Client: The target is a DUF6883 domain-containing protein from Dethiosulfovibrio, possibly just one domain of it: MASLNNLTIEIPEAKIFRYALNEQHPSGKHKAFVFESVLGFNSSNGDKLIEKIKAAVLQNVDRLTEKGRTPDGSLRYELILEIEGENGRVAKVLTAWQKIGSTLRLVTIHVCKNR

The starting binder is this nanobody: QVQLVESGGGLVQAGGSLRLSCAASGFTSSINIMHWYRQAPGKEREWVAAITSGGGRTHYADSVKGRFTISRDNAKNTVYLQMNSLKPEDTAVYYCNVDEFLPGGEYDEYWGQGTQVTVSS

Predicted complex (target, then binder):
């Protein structure tokens, strides 16, 4: 297992604002609707979502689960976080990451589906 | 358990209008997102419109903007799709779909059985 110490967390703004919270994205609209309805996050307060994810992943590094490799050979990890939204609700949020050196870069985020 | 029943489909001339209804029951949570999808023969199912339970926000696929209107009556747990200026390309089975947020922090997805809309030229 690769070292997970001294990680730098990178959350590309495009993953949050142009996809996960983008009500206009053809394939991402579902995620944006769920994030807003469930947690109260949208494009106007997405920076708060970024801050919560960064803090939560750093506090839960021991729960990162290795999920193989990306096409470029980087290790992939997943971590389900409990995120409290702007409206006080808590949801399970799947976060998927790739590790590039000492950087953990966000690849995917969505509210967890049960069925 | 959520159940969804669509109605209001039928045969209509191009340029005409139809209103679809989706009656929902069995919600255990007040937080949900209701959608319409459609599937034409030989094509993949496509998303058409969505409406949230809170805030009253609506969203539409580009192909239907300005022609279709989604609305809901929360007292009746019913969502509507008003379809105006119908085109033969709108011919499809229309499906009601809902995402229901659960207290455990996940959501469930449910589908109706569909209602046929046929637009003749």
């Amino acid at each position: 297992m690769a070292s997970l110490n001294n990680l730098t967390i990178e959350i590309p703004e495009a993953k949050i604002f142009r996809y996960a919270l983008n009500e206009q994205h053809p394939s991402g609209k579902h995620k944006a609707f769920v994030f807003e309805s469930v947690l109260g996050f949208n494009s106007s307060n997405g920076d708060k979502l970024i801050e919560k994810i960064k803090a939560a992943v750093l506090q839960n590094v021991d729960r990162l689960t290795e999920k193989g490799r990306t096409p470029d050979g980087s290790l992939r990890y997943e971590l389900i976080l409990e995120i409290e939204g702007e409206n006080g609700r808590v949801a399970k949020v799947l976060t998927a990451w790739q590790k590039i050196g000492s950087t953990l870069r966000l690849v995917t985020i969505h509210v967890c589906k049960n069925r | 358990q959520v159940q969804l029943v669509e109605s209001g489909g039928g045969l209509v001339q191009a340029g005409g209008s139809l209103r679809l209804s989706c009656a929902a029951s069995g919600f255990t949570s007040s937080i949900n997102i209701m959608h319409w999808y459609r599937q034409a023969p030989g094509k993949e199912r496509e998303w058409v419109a969505a409406i949230t339970s809170g805030g009253g926000r609506t969203h539409y696929a580009d192909s239907v903007k300005g022609r279709f209107t989604i609305s809901r009556d929360n007292a009746k747990n019913t969502v509507y799709l008003q379809m105006n200026s119908l085109k033969p390309e709108d011919t499809a089975v229309y499906y009601c779909n809902v995402d229901e947020f659960l207290p455990g922090g996940e959501y469930d997805e449910y589908w109706g059985q569909g209602t046929q809309v046929t637009v003749s030229s």

How does it sit?

Consultant: Its CDR1, CDR2 and nearby framework cover a target helix bearing Phe33, Val34 and Ser37. CDR3 runs along the target's Val111 to Arg115, pairing backbone to backbone, and also reaches target Lys92. Numbering is sequential along each chain, not an antibody scheme. Every structure and outcome here is computed, not measured.

Client: The starting design is the current lead, then. What does G54L do in CDR2?

Consultant: Gly54 has no consistent contact with the target. The candidate ranks worse. Leucine only grazes target Ser37 and Arg89, probably too little to repay the loss of glycine's flexibility.

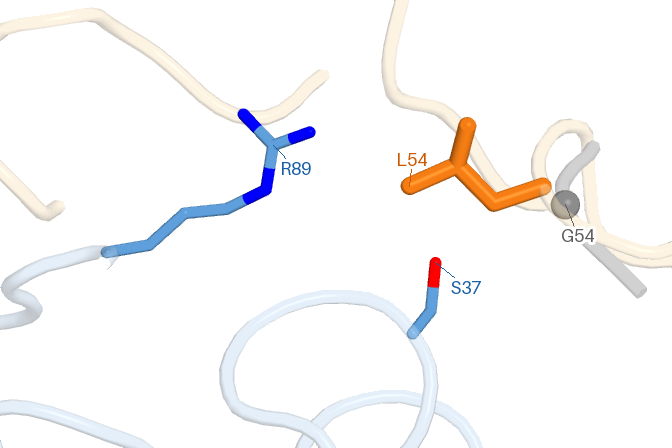
G54L beside target Ser37 and Arg89, with the old side chain in gray, the new one in orange and target residues in blue. Only one of the repeated predictions is pictured each time, with dashes for its possible hydrogen bonds; a bond that most other predictions lack is treated as absent in the text.

Client: And L102H, in CDR3?

Consultant: Leu102 rests against target Asn114. With histidine, the modelled interface deteriorates. No reliable binding arrangement emerges, so a preference for a nonpolar side chain here is only a guess.

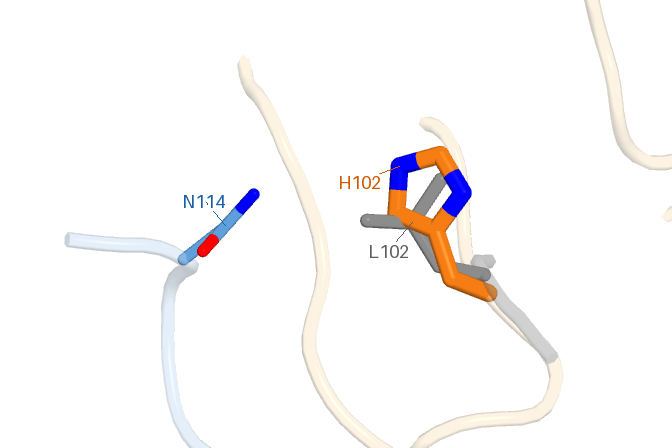
L102H with target Asn114.

Client: What about G104P in the same loop?

Consultant: Gly104 just brushes target Lys92. This candidate is expected to be a much weaker binder, and cannot be placed with confidence. Proline's rigid ring may forbid a backbone shape the loop needs.

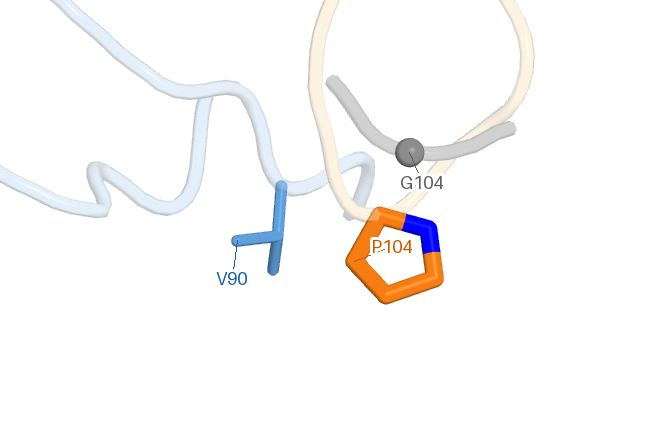
G104P with target Val90.

Client: How does R57Y fare in CDR2?

Consultant: Arg57 forms salt bridges with target Glu23 and Glu36. Replacing it is expected to reduce affinity. Tyrosine lies against target Phe33 and Glu36, but that packing apparently cannot make up for the lost charge pairing.

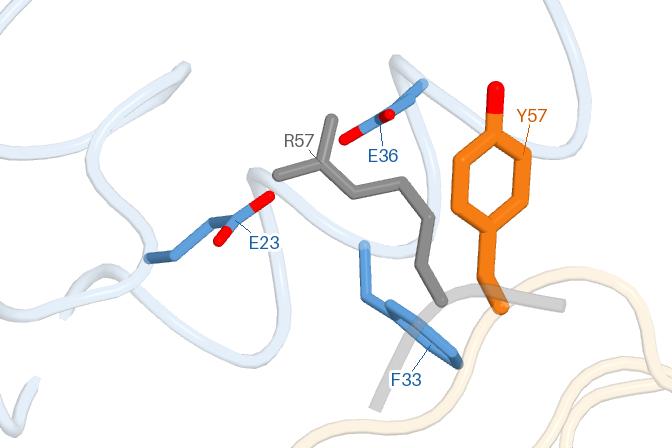
R57Y with target Glu23, Phe33 and Glu36.

Client: What happens with Y107T in CDR3?

Consultant: Tyr107 lies across target Val111, Cys112 and Lys113, and its backbone hydrogen-bonds to those of Cys112 and Asn114. The candidate ranks worse. Threonine keeps the backbone bonds but loses the packing, probably because it is too short. Binder Arg57 also loses target Glu23, and new contacts from binder Phe101 and Glu106 evidently do not compensate.

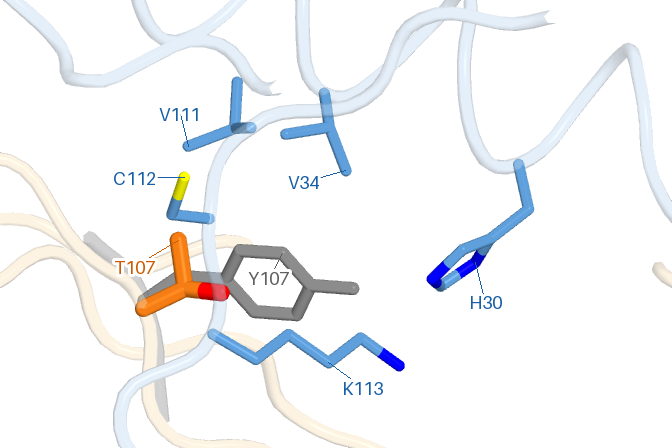
Y107T with target Val34, Val111, Cys112 and Lys113.

Client: And Y107D?

Consultant: It removes the same ring from target Val111 to Lys113, and the modelled interface deteriorates sharply. There is no dependable structure, but a short, charged side chain would plausibly sit badly beside a valine.

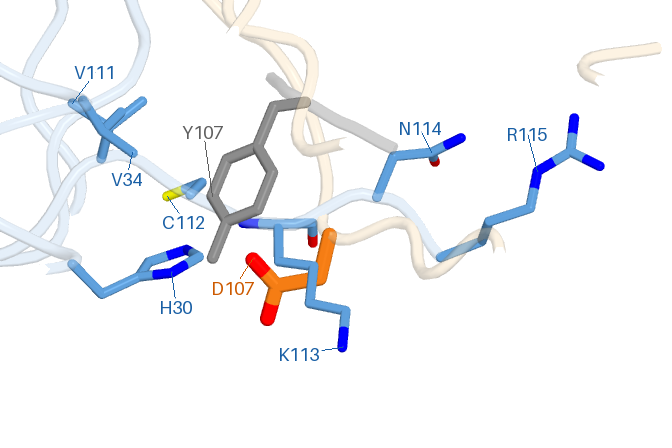
Y107D laid onto the earlier design's pose, with target Val34 and Val111 to Arg115.

Client: What of Y107I?

Consultant: Here isoleucine takes over the tyrosine's place against that stretch. It ranks far worse, again without a trustworthy placement. Being hydrophobic is evidently not enough. Branching next to the backbone may fit poorly, though the contacts cannot explain why it suffers more than threonine, which is also branched there.

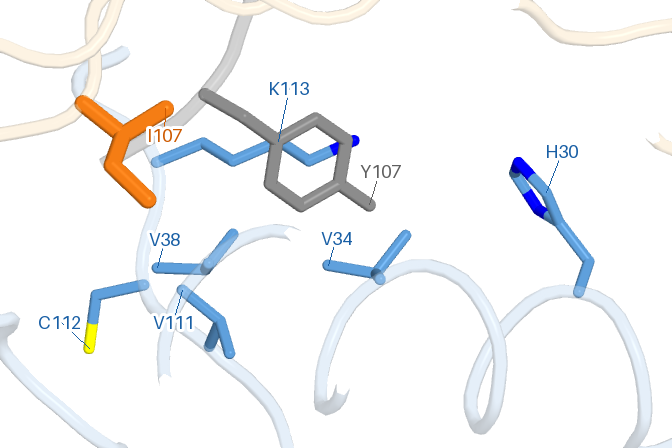
Y107I with target Val34, Val38 and Val111 to Lys113.

Client: Suppose two replacements come together, R57Y/F101I?

Consultant: Arg57 pairs with the two target glutamates, while Phe101 in CDR3 presses against target Val38 and Ala91. The candidate is expected to be a weaker binder, and its position on the target is uncertain. R57Y is unfavorable alone, so this says little about F101I.

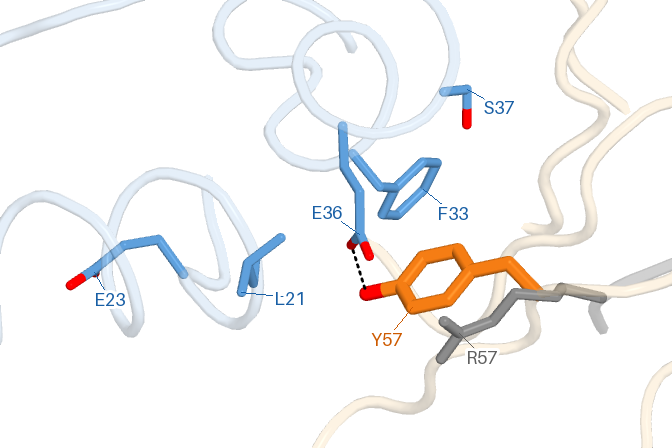
R57Y with target Glu23, Phe33, Glu36 and Ser37.

Client: Does G55D in CDR2 matter?

Consultant: Gly55 makes no lasting contact with the target. The ranking is essentially unchanged. Aspartate makes none either, which probably explains the indifference. The starting design remains the current lead.

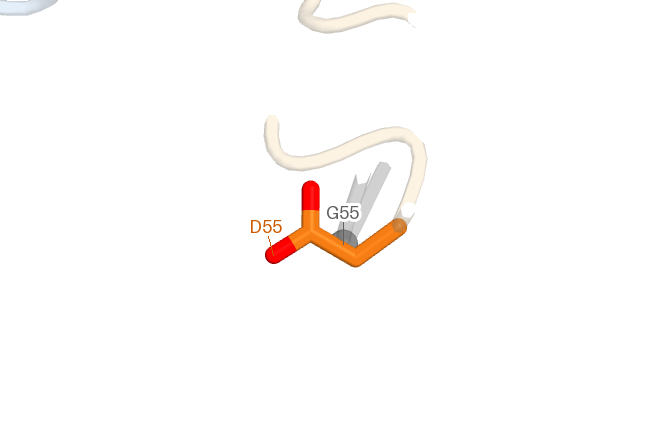
G55D, with no target residue near enough to draw.

Client: How about I31F/G104S?

Consultant: Ile31 in CDR1 leans on target Arg89, and Gly104 skims target Lys92. The modelled interface improves. Phe31 keeps Arg89 and extends to target Ser37 and Val38, while Ser104 still only skims Lys92. Binder His59 gains target Lys29, though binder Ile33 loses Ser37 and Phe101 loses Ala91. The ring's wider coverage is a plausible cause, but neither replacement appears alone, so neither can take the credit. Both carry forward in the current lead.

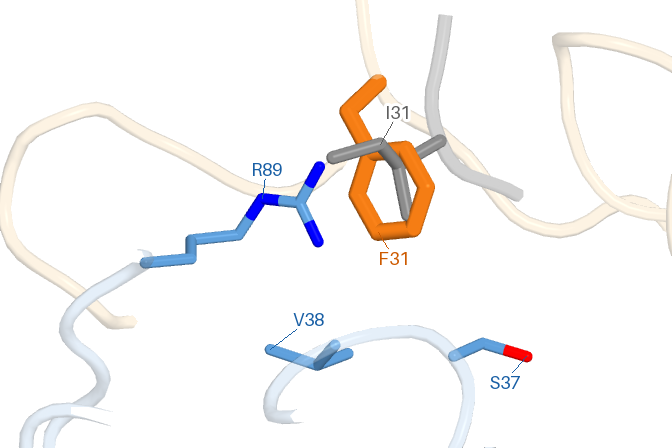
I31F with target Ser37, Val38 and Arg89.

Client: On that background, what does Y107L do?

Consultant: Tyr107 still spans target Val111 to Lys113, with backbone bonds to Cys112 and Asn114. This replacement is expected to enhance affinity. Leucine keeps the backbone bonds, and its packing narrows to Val111. Binder Asp99 gains a salt bridge with target Lys113, and binder Ile33 and Phe101 pick up target Ser37 and Arg89, although binder Asp108 and Glu109 lose polar bonds to target Arg115.

Leucine is nonpolar and branches farther from the backbone than isoleucine or threonine, so it may fit against Val111 while leaving Lys113 free to meet Asp99. The current lead now carries I31F/G104S/Y107L.

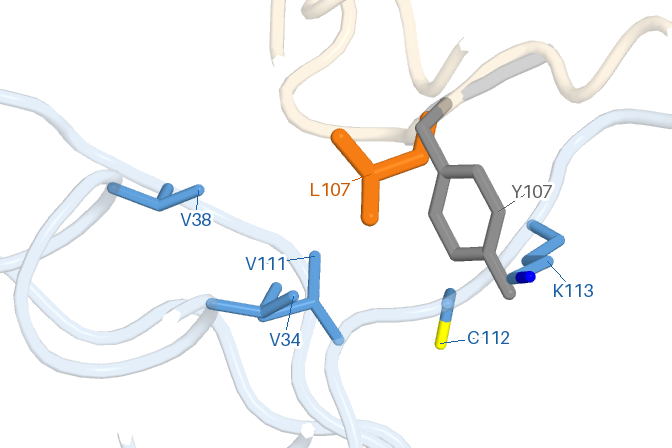
Y107L with target Val34, Val38 and Val111 to Lys113.

Client: What follows from T52N/L107Y?

Consultant: Thr52 in CDR2 sits against target Phe33, and Leu107 against target Val111. The pair ranks far worse. Asn52 makes only glancing contact with target Phe33 and Ser37. Tyr107 recovers its broader packing, but the bridge from binder Asp99 to target Lys113 disappears, and binder Phe31 and Arg57 lose some packing on the helix. Undoing the leucine probably costs something, and the looser contact with Phe33 may add to it.

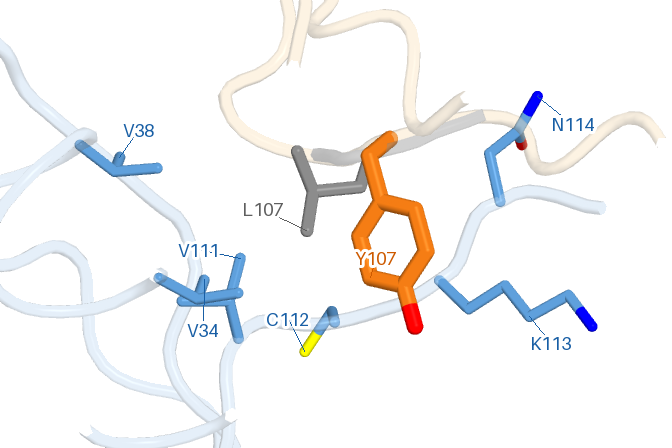
L107Y with target Val34, Val38 and Val111 to Asn114.

Client: And A50W/E109W?

Consultant: Ala50 in CDR2 tucks against target Phe33, and Glu109 in CDR3 lies along target Lys113, forming a salt bridge. Together the replacements are expected to reduce affinity greatly, and the prediction settles on no convincing complex. One tryptophan may crowd Phe33 and the other removes a charge partner, but their effects cannot be separated.

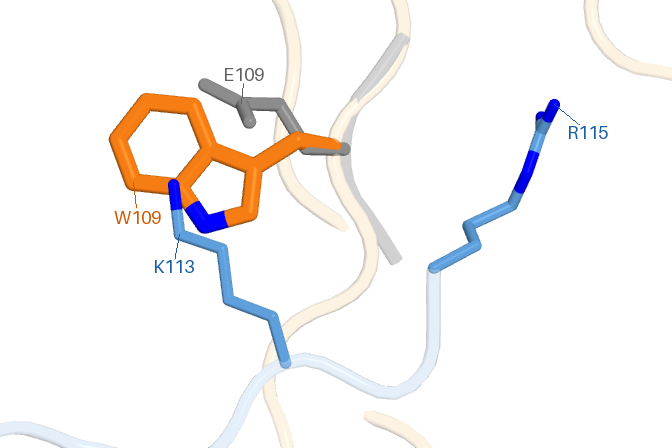
E109W laid onto the earlier design's pose, with target Lys113 and Arg115.

Client: Where does I33L/D108G land?

Consultant: The binder's Ile33 contacts target Phe33, Val34 and Ser37, while its Asp108 hydrogen-bonds to target Asn114 and rests on Arg115. The modelled interface deteriorates. Leu33 keeps Val34 and Ser37 but misses Phe33, and Gly108 hardly reaches Asn114. Binder Tyr110 also loses Arg115, while binder His59 and Leu107 gain contacts. Either replacement could be responsible, since both give up interactions.

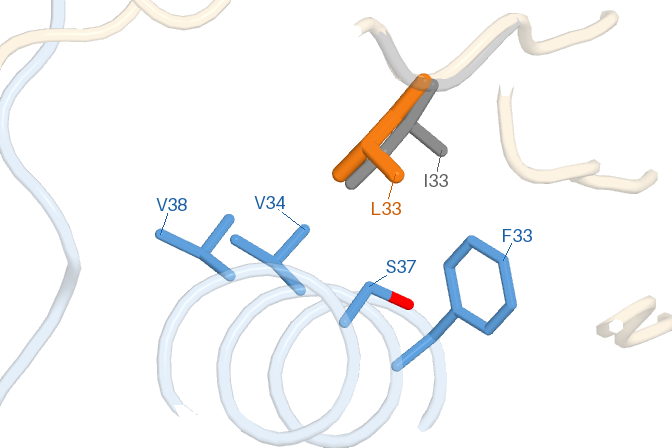
I33L with target Phe33, Val34, Ser37 and Val38.

Client: What about L107F?

Consultant: Leu107 has its side chain on target Val111 and its backbone bonded to Cys112 and Asn114. Phenylalanine is expected to make a weaker binder. Like tyrosine, it keeps those bonds and spreads across Val111 to Lys113, and polar bonds to target Arg115 return. But the bridge from binder Asp99 to Lys113 goes, along with some helix contacts of binder Ile33 and His59. That suggests the ring itself, with or without a hydroxyl, suits this spot less than leucine does.

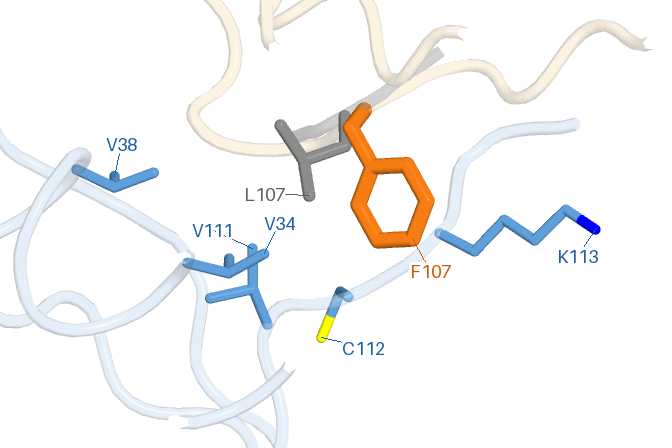
L107F with target Val34, Val38 and Val111 to Lys113.

Client: How does G105D do in CDR3?

Consultant: Gly105 hydrogen-bonds to target Lys92, backbone to backbone. The candidate ranks far worse, with no reliably predicted placement. Although aspartate might seem a partner for lysine, such a close approach may leave no room for a side chain, or need a conformation that favors glycine.

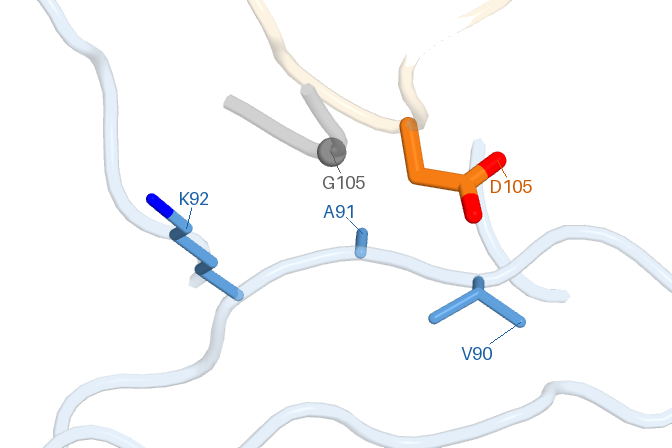
G105D with target Val90, Ala91 and Lys92.

Client: And T52S?

Consultant: Thr52 rests against target Phe33. The replacement is expected to reduce affinity. Serine only brushes Phe33 and Ser37, though binder His59 gains target Glu23. Since asparagine also loosens this contact, threonine's methyl group probably supplies useful packing against the ring.

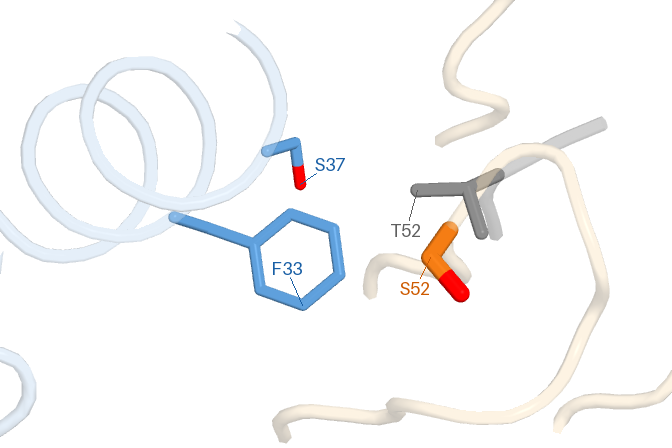
T52S with target Phe33 and Ser37.

Client: Which design is best overall?

Consultant: The one carrying I31F/G104S/Y107L. It ranks far better than the start, though its predicted interface is only moderately confident and real binding is unknown. Its sequence is: QVQLVESGGGLVQAGGSLRLSCAASGFTSSFNIMHWYRQAPGKEREWVAAITSGGGRTHYADSVKGRFTISRDNAKNTVYLQMNSLKPEDTAVYYCNVDEFLPSGELDEYWGQGTQVTVSS

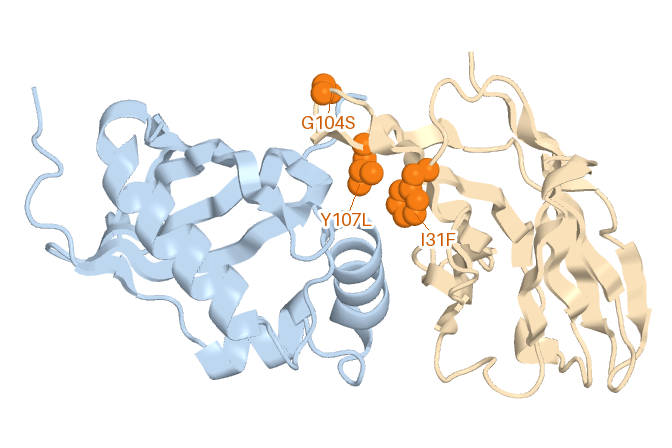
The whole final complex, with the target in pale blue, the binder in pale orange and side chains that differ from the start as orange spheres.

Client: So what does this target want from a binder?

Consultant: On the helix, the predictions favor surrounding target Phe33 with the binder's compact Ile33, Ala50 and Thr52, alongside His59, and keeping a positive Arg57 for target Glu36. Binder Phe31 and Phe101 cover target Val38 and Arg89, although the evidence for aromatic rings there comes only from paired replacements.

In CDR3, they favor backbone pairing from binder Gly105 to target Lys92, and from position 107 to target Cys112 and Asn114. Leucine is the preferred side chain at 107, against target Val111. Acidic binder residues Asp99 and Glu109 meet target Lys113, while binder Leu102 and Asp108 engage target Asn114.

On the binder, the predictions argue most strongly against proline at 104, aspartate at 105, aspartate or isoleucine at 107, and tryptophans at 50 and 109 together. They also disfavor threonine or an aromatic ring at 107, serine at 52, leucine at 54, tyrosine at 57 and histidine at 102. More contacts at one position do not guarantee a better design, so judge each side chain by what its neighbors gain and lose too.